# A nanobody against an Lrp/AsnC ligand binding domain

A leucine sits near the end of a short helix, a greasy side chain with aspartates for neighbours. Beyond it, the chain runs through a loop and into a strand. That is our site, on an Lrp/AsnC ligand binding domain-containing protein from Rhodobacterales.

Here is the target: MSTCVFIQIRCKPGTTYRVAEEIALRELHSELYSTSGDFDLLMKVYIPGGEDVGKYINDRLLDIDGIERSLTTMTYKVF

And here is the starting nanobody: DVQLVESGGGLVQPGGSLRLSCAYSGSTSSVKGVDWYRQAPGKERELVAGIIIRGGSGADSTNYADSVKGRFTISRDSAKNTVYLQMNSLKPEDTAVYYCNANTVRGLELDSYWGQGTQVTVSS

Modelled complex:
Amino acid sequence: MSTCVFIQIRCKPGTTYRVAEEIALRELHSELYSTSGDFDLLMKVYIPGGEDVGKYINDRLLDIDGIERSLTTMTYKVF
Amino acid sequence: DVQLVESGGGLVQPGGSLRLSCAYSGSTSSVKGVDWYRQAPGKERELVAGIIIRGGSGADSTNYADSVKGRFTISRDSAKNTVYLQMNSLKPEDTAVYYCNANTVRGLELDSYWGQGTQVTVSS
């Protein structure tokens, strides 16, 4: 069973489209949006069952150039 | 928090070499990657080279911008919390302020921290 998480990403100045393109190239997301506020991107990701969520996400984001900060929010129930 | 101090910049002639150092301190166990960026006047800051720190028996992973491949080498001294950028065959277009950037991981949070930069000037 997969786990659904939402990831907010703040990008370094001028890098948002490059970061979004890299996320798409790596096929990391099920949905990816640009957003207003303190973060630039919101990404929905399904994580395969049995994975360490933190490790899974960080292994796939750590080497993307242009990310200043990311925060992952766990989900539990869909209404 | 992580603090970074760059050193080793200076003035060199085309074809010369410099070695930059990035020493990081503070919450060093959370540091999982260190990158070198550079910014020339009027230009955006750009990635030059990066190293991903592998724990245990794994070798570190390195990557380079196309413009510096074969001329620059990134390396790490695991005992000193220090990352180096060896810059050979320097060209005038390598003139920039060079910054190191540490990527940290804590649970579900990824952050990065910047040094203050070191100037490299390659004069023709």

The structures and binding effects you will meet all came from computation, and none was measured. Residues are numbered sequentially along each chain, without an antibody scheme. Each candidate was built on, and compared with, the best design so far, which I will call the reference. Every replacement was in the nanobody. We began with a design that the model could not place reliably on the target.

## The CDR loops and the target helix

The first candidate carried L108G and D111Q, both in CDR3, and was less likely to bind, by the model. It gave up a hydrophobic side chain and a negative charge. Since neither it nor the start had a dependable position on the target, contacts could not explain the difference.

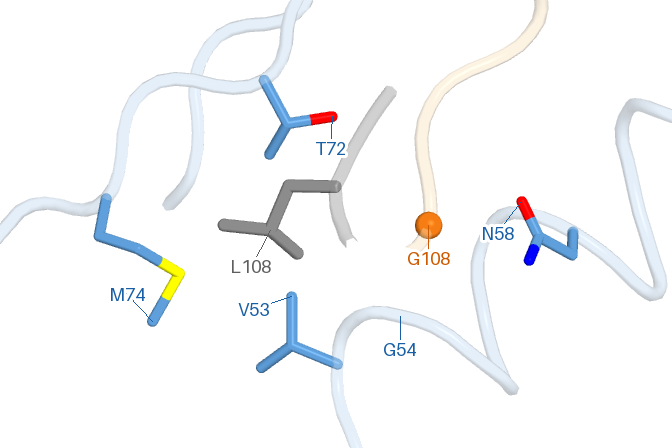
L108G near target V53, T72 and M74, with the old side chain in gray, the new one in orange and target residues in blue. The close-ups each come from a single predicted structure, whose polar contacts are dashed; only those that persist from model to model count as bonds in the text.

Next came I52R in CDR2 with N103K in CDR3, and predicted affinity was much higher. A well-defined complex now appeared. The new R52 formed a salt bridge with target D63, lay against target L62, our leucine, and hydrogen-bonded to its backbone. K103 also rested on L62. Long, basic side chains plausibly suited a leucine surrounded by acids, though I cannot divide the credit between them. This became the reference.

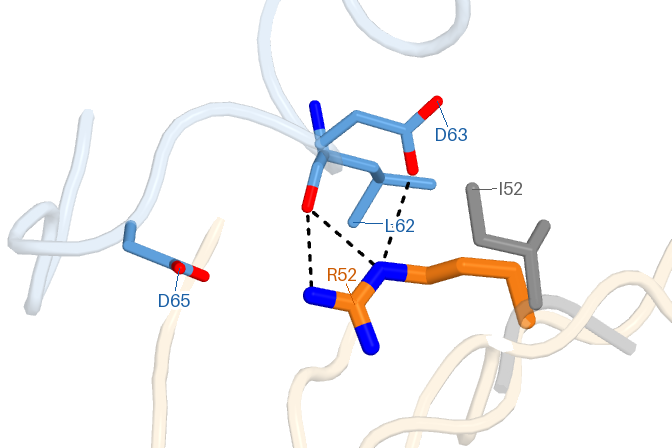
I52R with target L62, D63 and D65.

## CDR3 along the target strand

With D111Y alone, computed binding went down sharply. In the reference, this CDR3 aspartate had leaned on target R69 and made a salt bridge with it. With tyrosine there, the model could no longer settle on a complex. Losing the negative charge was a likely cause, and the ring's bulk may have added to it.

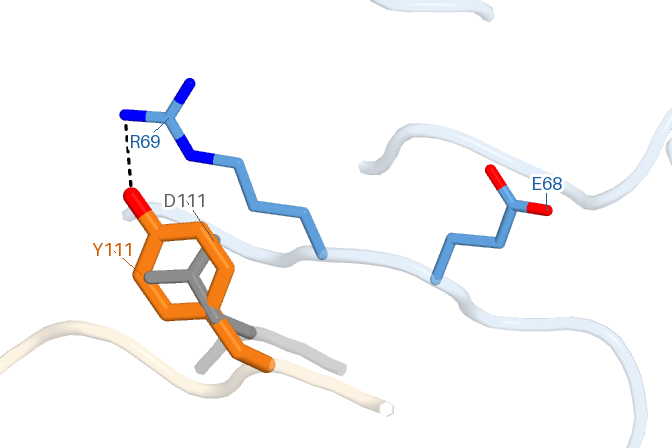
D111Y with target E68 and R69.

One position along, S112Y was predicted to be strongly deleterious. The serine had nestled against target E68, hydrogen-bonding to both its side chain and its backbone, while the two main chains paired. The candidate had no reliable placement. Presumably a large ring could not fit where a small hydroxyl had worked so close to the strand.

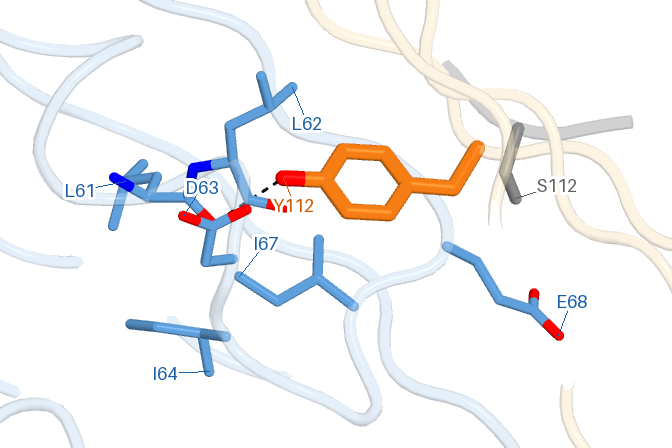
S112Y with target L62, I67 and E68.

When D35Q in CDR1 was combined with D111F, the modelled interface deteriorated badly. D35 had made no lasting contact with the target, whereas D111 had been the partner of target R69. The docking became uncertain, just as with tyrosine at 111. That resemblance pointed to the lost salt bridge, although D35Q was not tested separately.

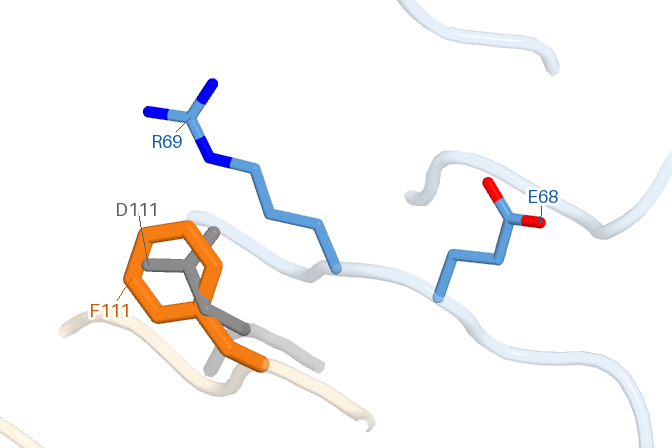
D111F with target E68 and R69.

## Around target L62

The pair R52L and K103Y left the nanobody far less likely to bind, by the model. Both old side chains had touched target L62, and R52 had also bonded to its backbone and to target D63. Their replacements were uncharged, and no convincing complex remained. My inference is that hydrophobic surface could not stand in for those polar links.

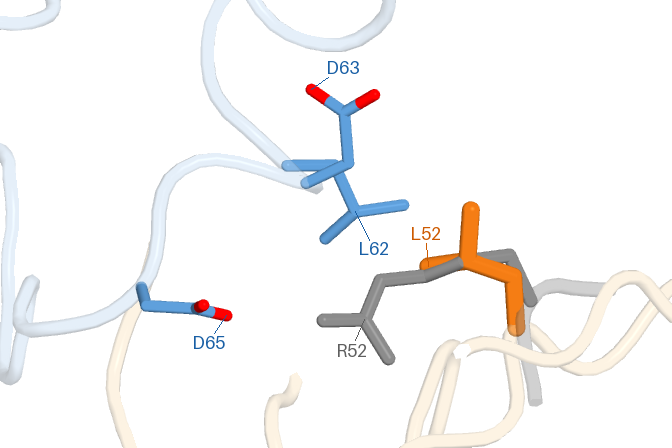
R52L with target L62, D63 and D65.

For L110V in CDR3, predicted affinity was much lower. L110 had done double duty, with its side chain against target L62 and its backbone paired with target S70. The model lost confidence in the whole arrangement. Valine is shorter than leucine and branches right next to the backbone, so it may have fitted poorly between helix and strand.

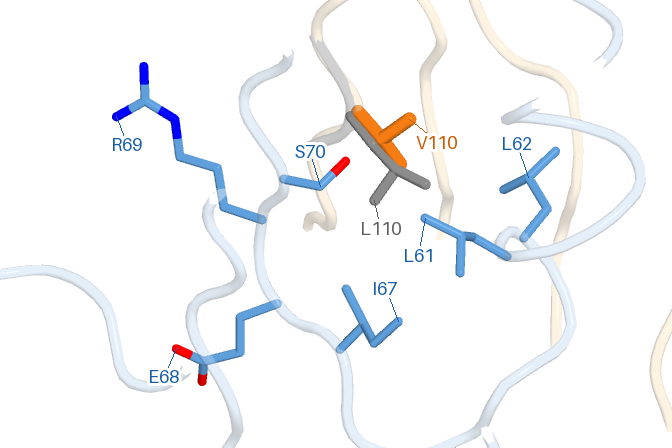
L110V with target L62 and S70.

Another candidate joined D35L to V105L, and computed binding fell steeply. V105, in CDR3, had sat against target N58 and L62, while D35 had no regular partner on the target. Again the nanobody could not be placed. Leucine may have crowded the helix, or removing D35 may have disturbed the nanobody itself; this candidate could not tell us which.

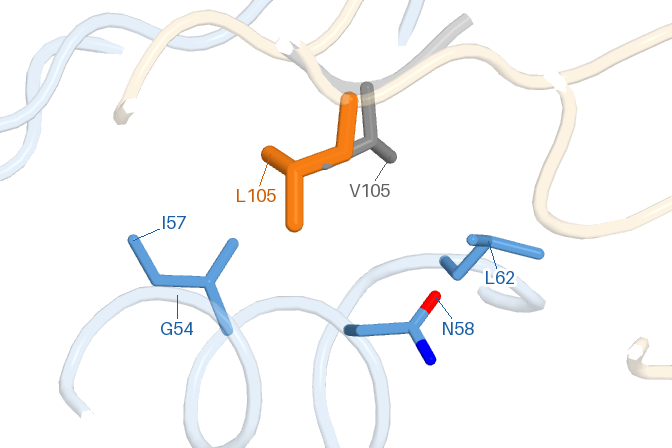
V105L with target N58 and L62.

Then came G33R in CDR1 with I53L in CDR2, and the modelled interface improved greatly. Neither old residue had consistently reached the target, and L53 still did not. R33, however, lay along target L62 and formed a salt bridge with target D63. Nearby, R52 exchanged its hydrogen bond to the L62 backbone for a salt bridge with target D59, and framework L47 met target D65. The contacts suggested that the added arginine mattered more, but it was never tested alone. Both replacements entered the reference.

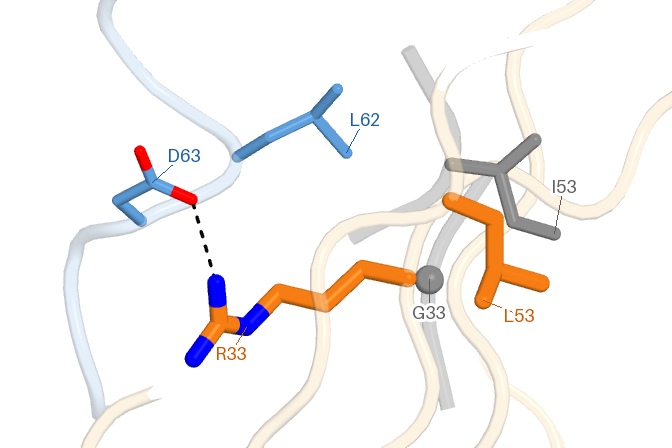
G33R and I53L with target L62 and D63.

## Where the strand meets the helix

Together, E109D and L110V in CDR3 were predicted to be highly deleterious. E109 had formed a salt bridge with target R69. The shorter aspartate lost it, staying against target L71 and bonding to the backbone of target T72. This time V110 kept its contacts with target L62 and S70. Yet the nanobody's K32 left L62, G107 lost its bond to target N58, and L108 lost its main-chain pairing with T72, though it still bonded to that residue. Shortening both side chains seemed to have shifted the loop.

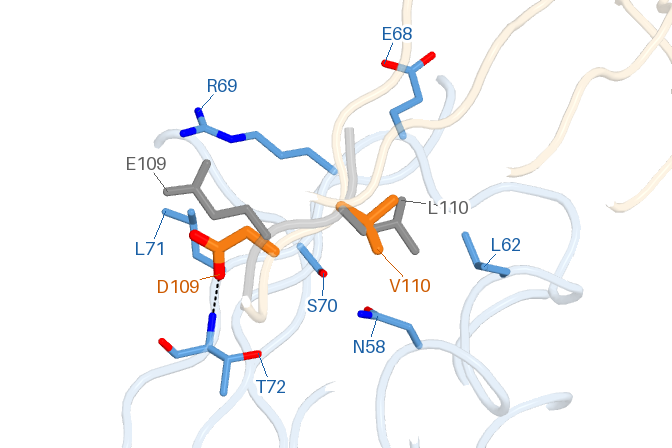
L110V and E109D with target L62, R69, S70 and L71.

With R33Y and the CDR3 replacement N101M, predicted affinity dropped a long way. R33 had linked target L62 and D63, while N101 had only grazed target K12. The candidate gave no trustworthy complex. Tyrosine could cover a leucine but could not supply a positive charge, which offered one explanation; the methionine may also have contributed.

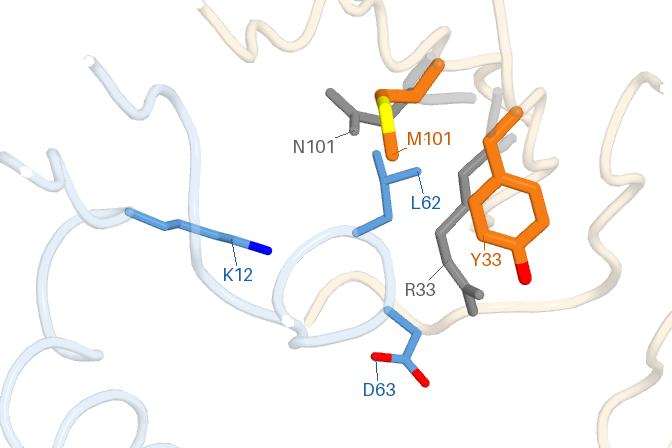
R33Y and N101M with target K12, L62 and D63.

The modelled interface also deteriorated markedly with G107H and E109L in CDR3. The glycine's backbone had hydrogen-bonded to target N58, whereas histidine merely brushed N58 and target G54. L109 rested on target R69, without the glutamate's salt bridge or its contact with target L71. R52 gained contact with target D59, but that apparently did not make up for the lost polar links.

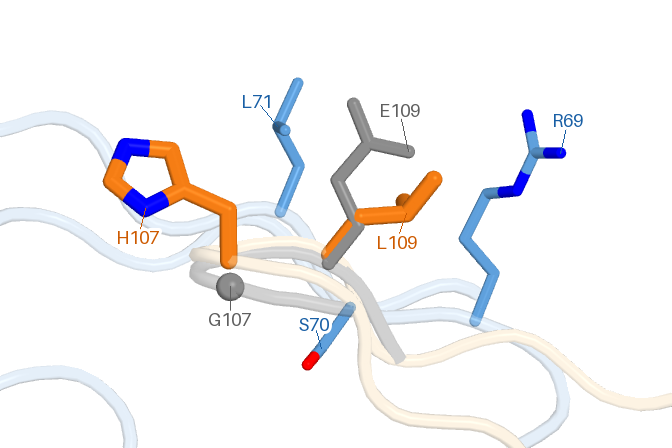
E109L and G107H, with target R69, S70 and L71 drawn.

## Between target K12 and the acidic patch

The combination of K103L and L110Q was predicted to be about neutral. In this reference, K103 touched target L62 but also sat near target K12, positive beside positive. Leucine kept the contact and removed the charge. Q110 gave up L62, kept the backbone pairing with target S70 and hydrogen-bonded to target N58. Meanwhile R33 moved from target D63 to target D65. Gains and losses may have cancelled, and the reference stayed.

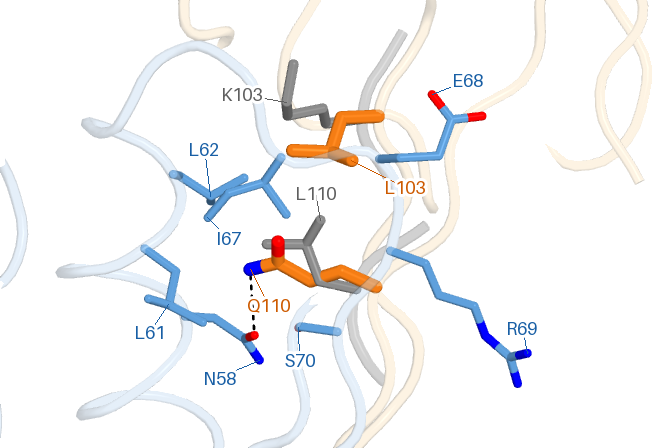
L110Q and K103L with target N58, L62 and S70.

With K103L by itself, computed binding went up. The leucine only skimmed target K12, L62, I67 and E68, so relief of charge repulsion was a likelier explanation than tighter packing. R33 again switched to target D65, and R54 in CDR2 took up target D63. The nanobody's N63 replaced its Y37 as a hydrogen-bond partner of D65, while S112 sat less snugly on E68. This became the reference, and it implied that L110Q had offset the benefit in the previous candidate.

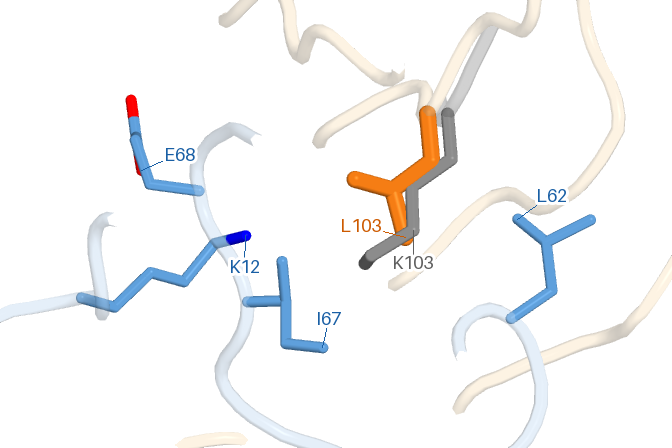
K103L with target K12, L62, I67 and E68.

A candidate with R52Y and E109T was much less likely to bind, by the model. R52 had been forming salt bridges with target D59 and D63 and bonding to the D59 backbone. Tyrosine simply lay against target L62 and D63. T109 kept target L71 but lost the salt bridge to target R69, and R33 lost its hold on L62 and target D65. New contacts elsewhere, such as the nanobody's S61 bonding to D63, seemed a poor exchange for charge pairing on both helix and strand.

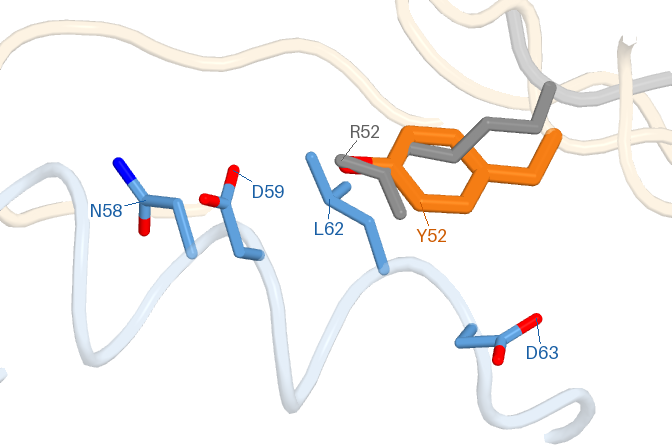
R52Y with target D59, L62 and D63.

Restoring earlier residues through R52I and L103K was predicted to be strongly deleterious. I52 touched target D63 but made none of the arginine's polar links, and K103, back against target L62, again put its charge beside target K12. The nanobody's R54, N63 and N101 lost their bonds to target D63, D65 and K12, respectively. Both replacements probably contributed, since leucine had already outperformed lysine at 103.

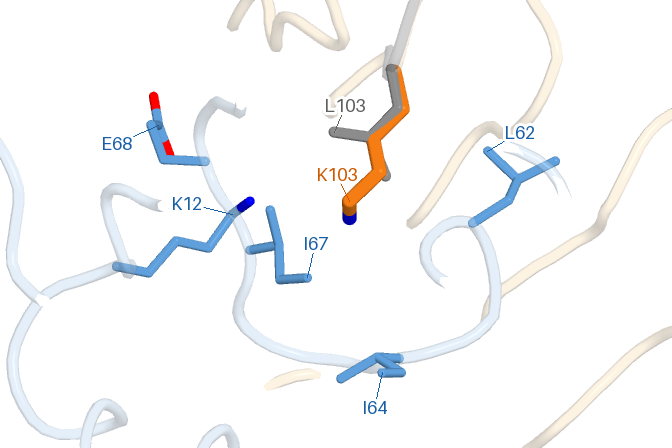
L103K with target K12, L62 and E68.

## The whole interface

The best design was the reference obtained with K103L. Relative to the start it carried G33R, I52R, I53L and N103L. Its predicted binding was far better, and the model was confident of the interface.

Here is its sequence: DVQLVESGGGLVQPGGSLRLSCAYSGSTSSVKRVDWYRQAPGKERELVAGIRLRGGSGADSTNYADSVKGRFTISRDSAKNTVYLQMNSLKPEDTAVYYCNALTVRGLELDSYWGQGTQVTVSS

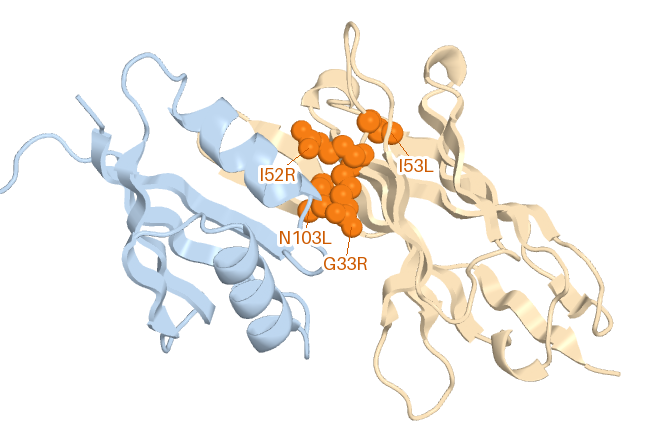
The final complex, with the target in pale blue, the nanobody in pale orange and side chains that differ from the start as orange spheres.

So what does this target want? On the helix side, the predictions favor covering target L62 while pairing the aspartates around it. Arginines at nanobody positions 33 and 52 did both, with aliphatic stems for the leucine and charged tips for target D59, D63 and D65. R54 added to the charge pairing, while K32, V105 and L110 helped enclose the leucine.

Along the strand, the predictions favor a CDR3 whose backbone pairs with target T72, S70 and E68 through positions 108, 110 and 112. That meant leucine at 108, against target V53 and M74, leucine at 110, and a small serine at 112. Glutamate at 109 and aspartate at 111 answered target R69, and glycine at 107 bonded to target N58.

The model disfavored aromatic rings at 111 or 112, valine at 110, and every candidate that removed the arginine at 33 or 52 or the glutamate at 109, though those removals always came with a second replacement. Finally, positive charge was favored only in the right place: at 103, beside target K12, the predictions preferred an uncharged leucine to lysine.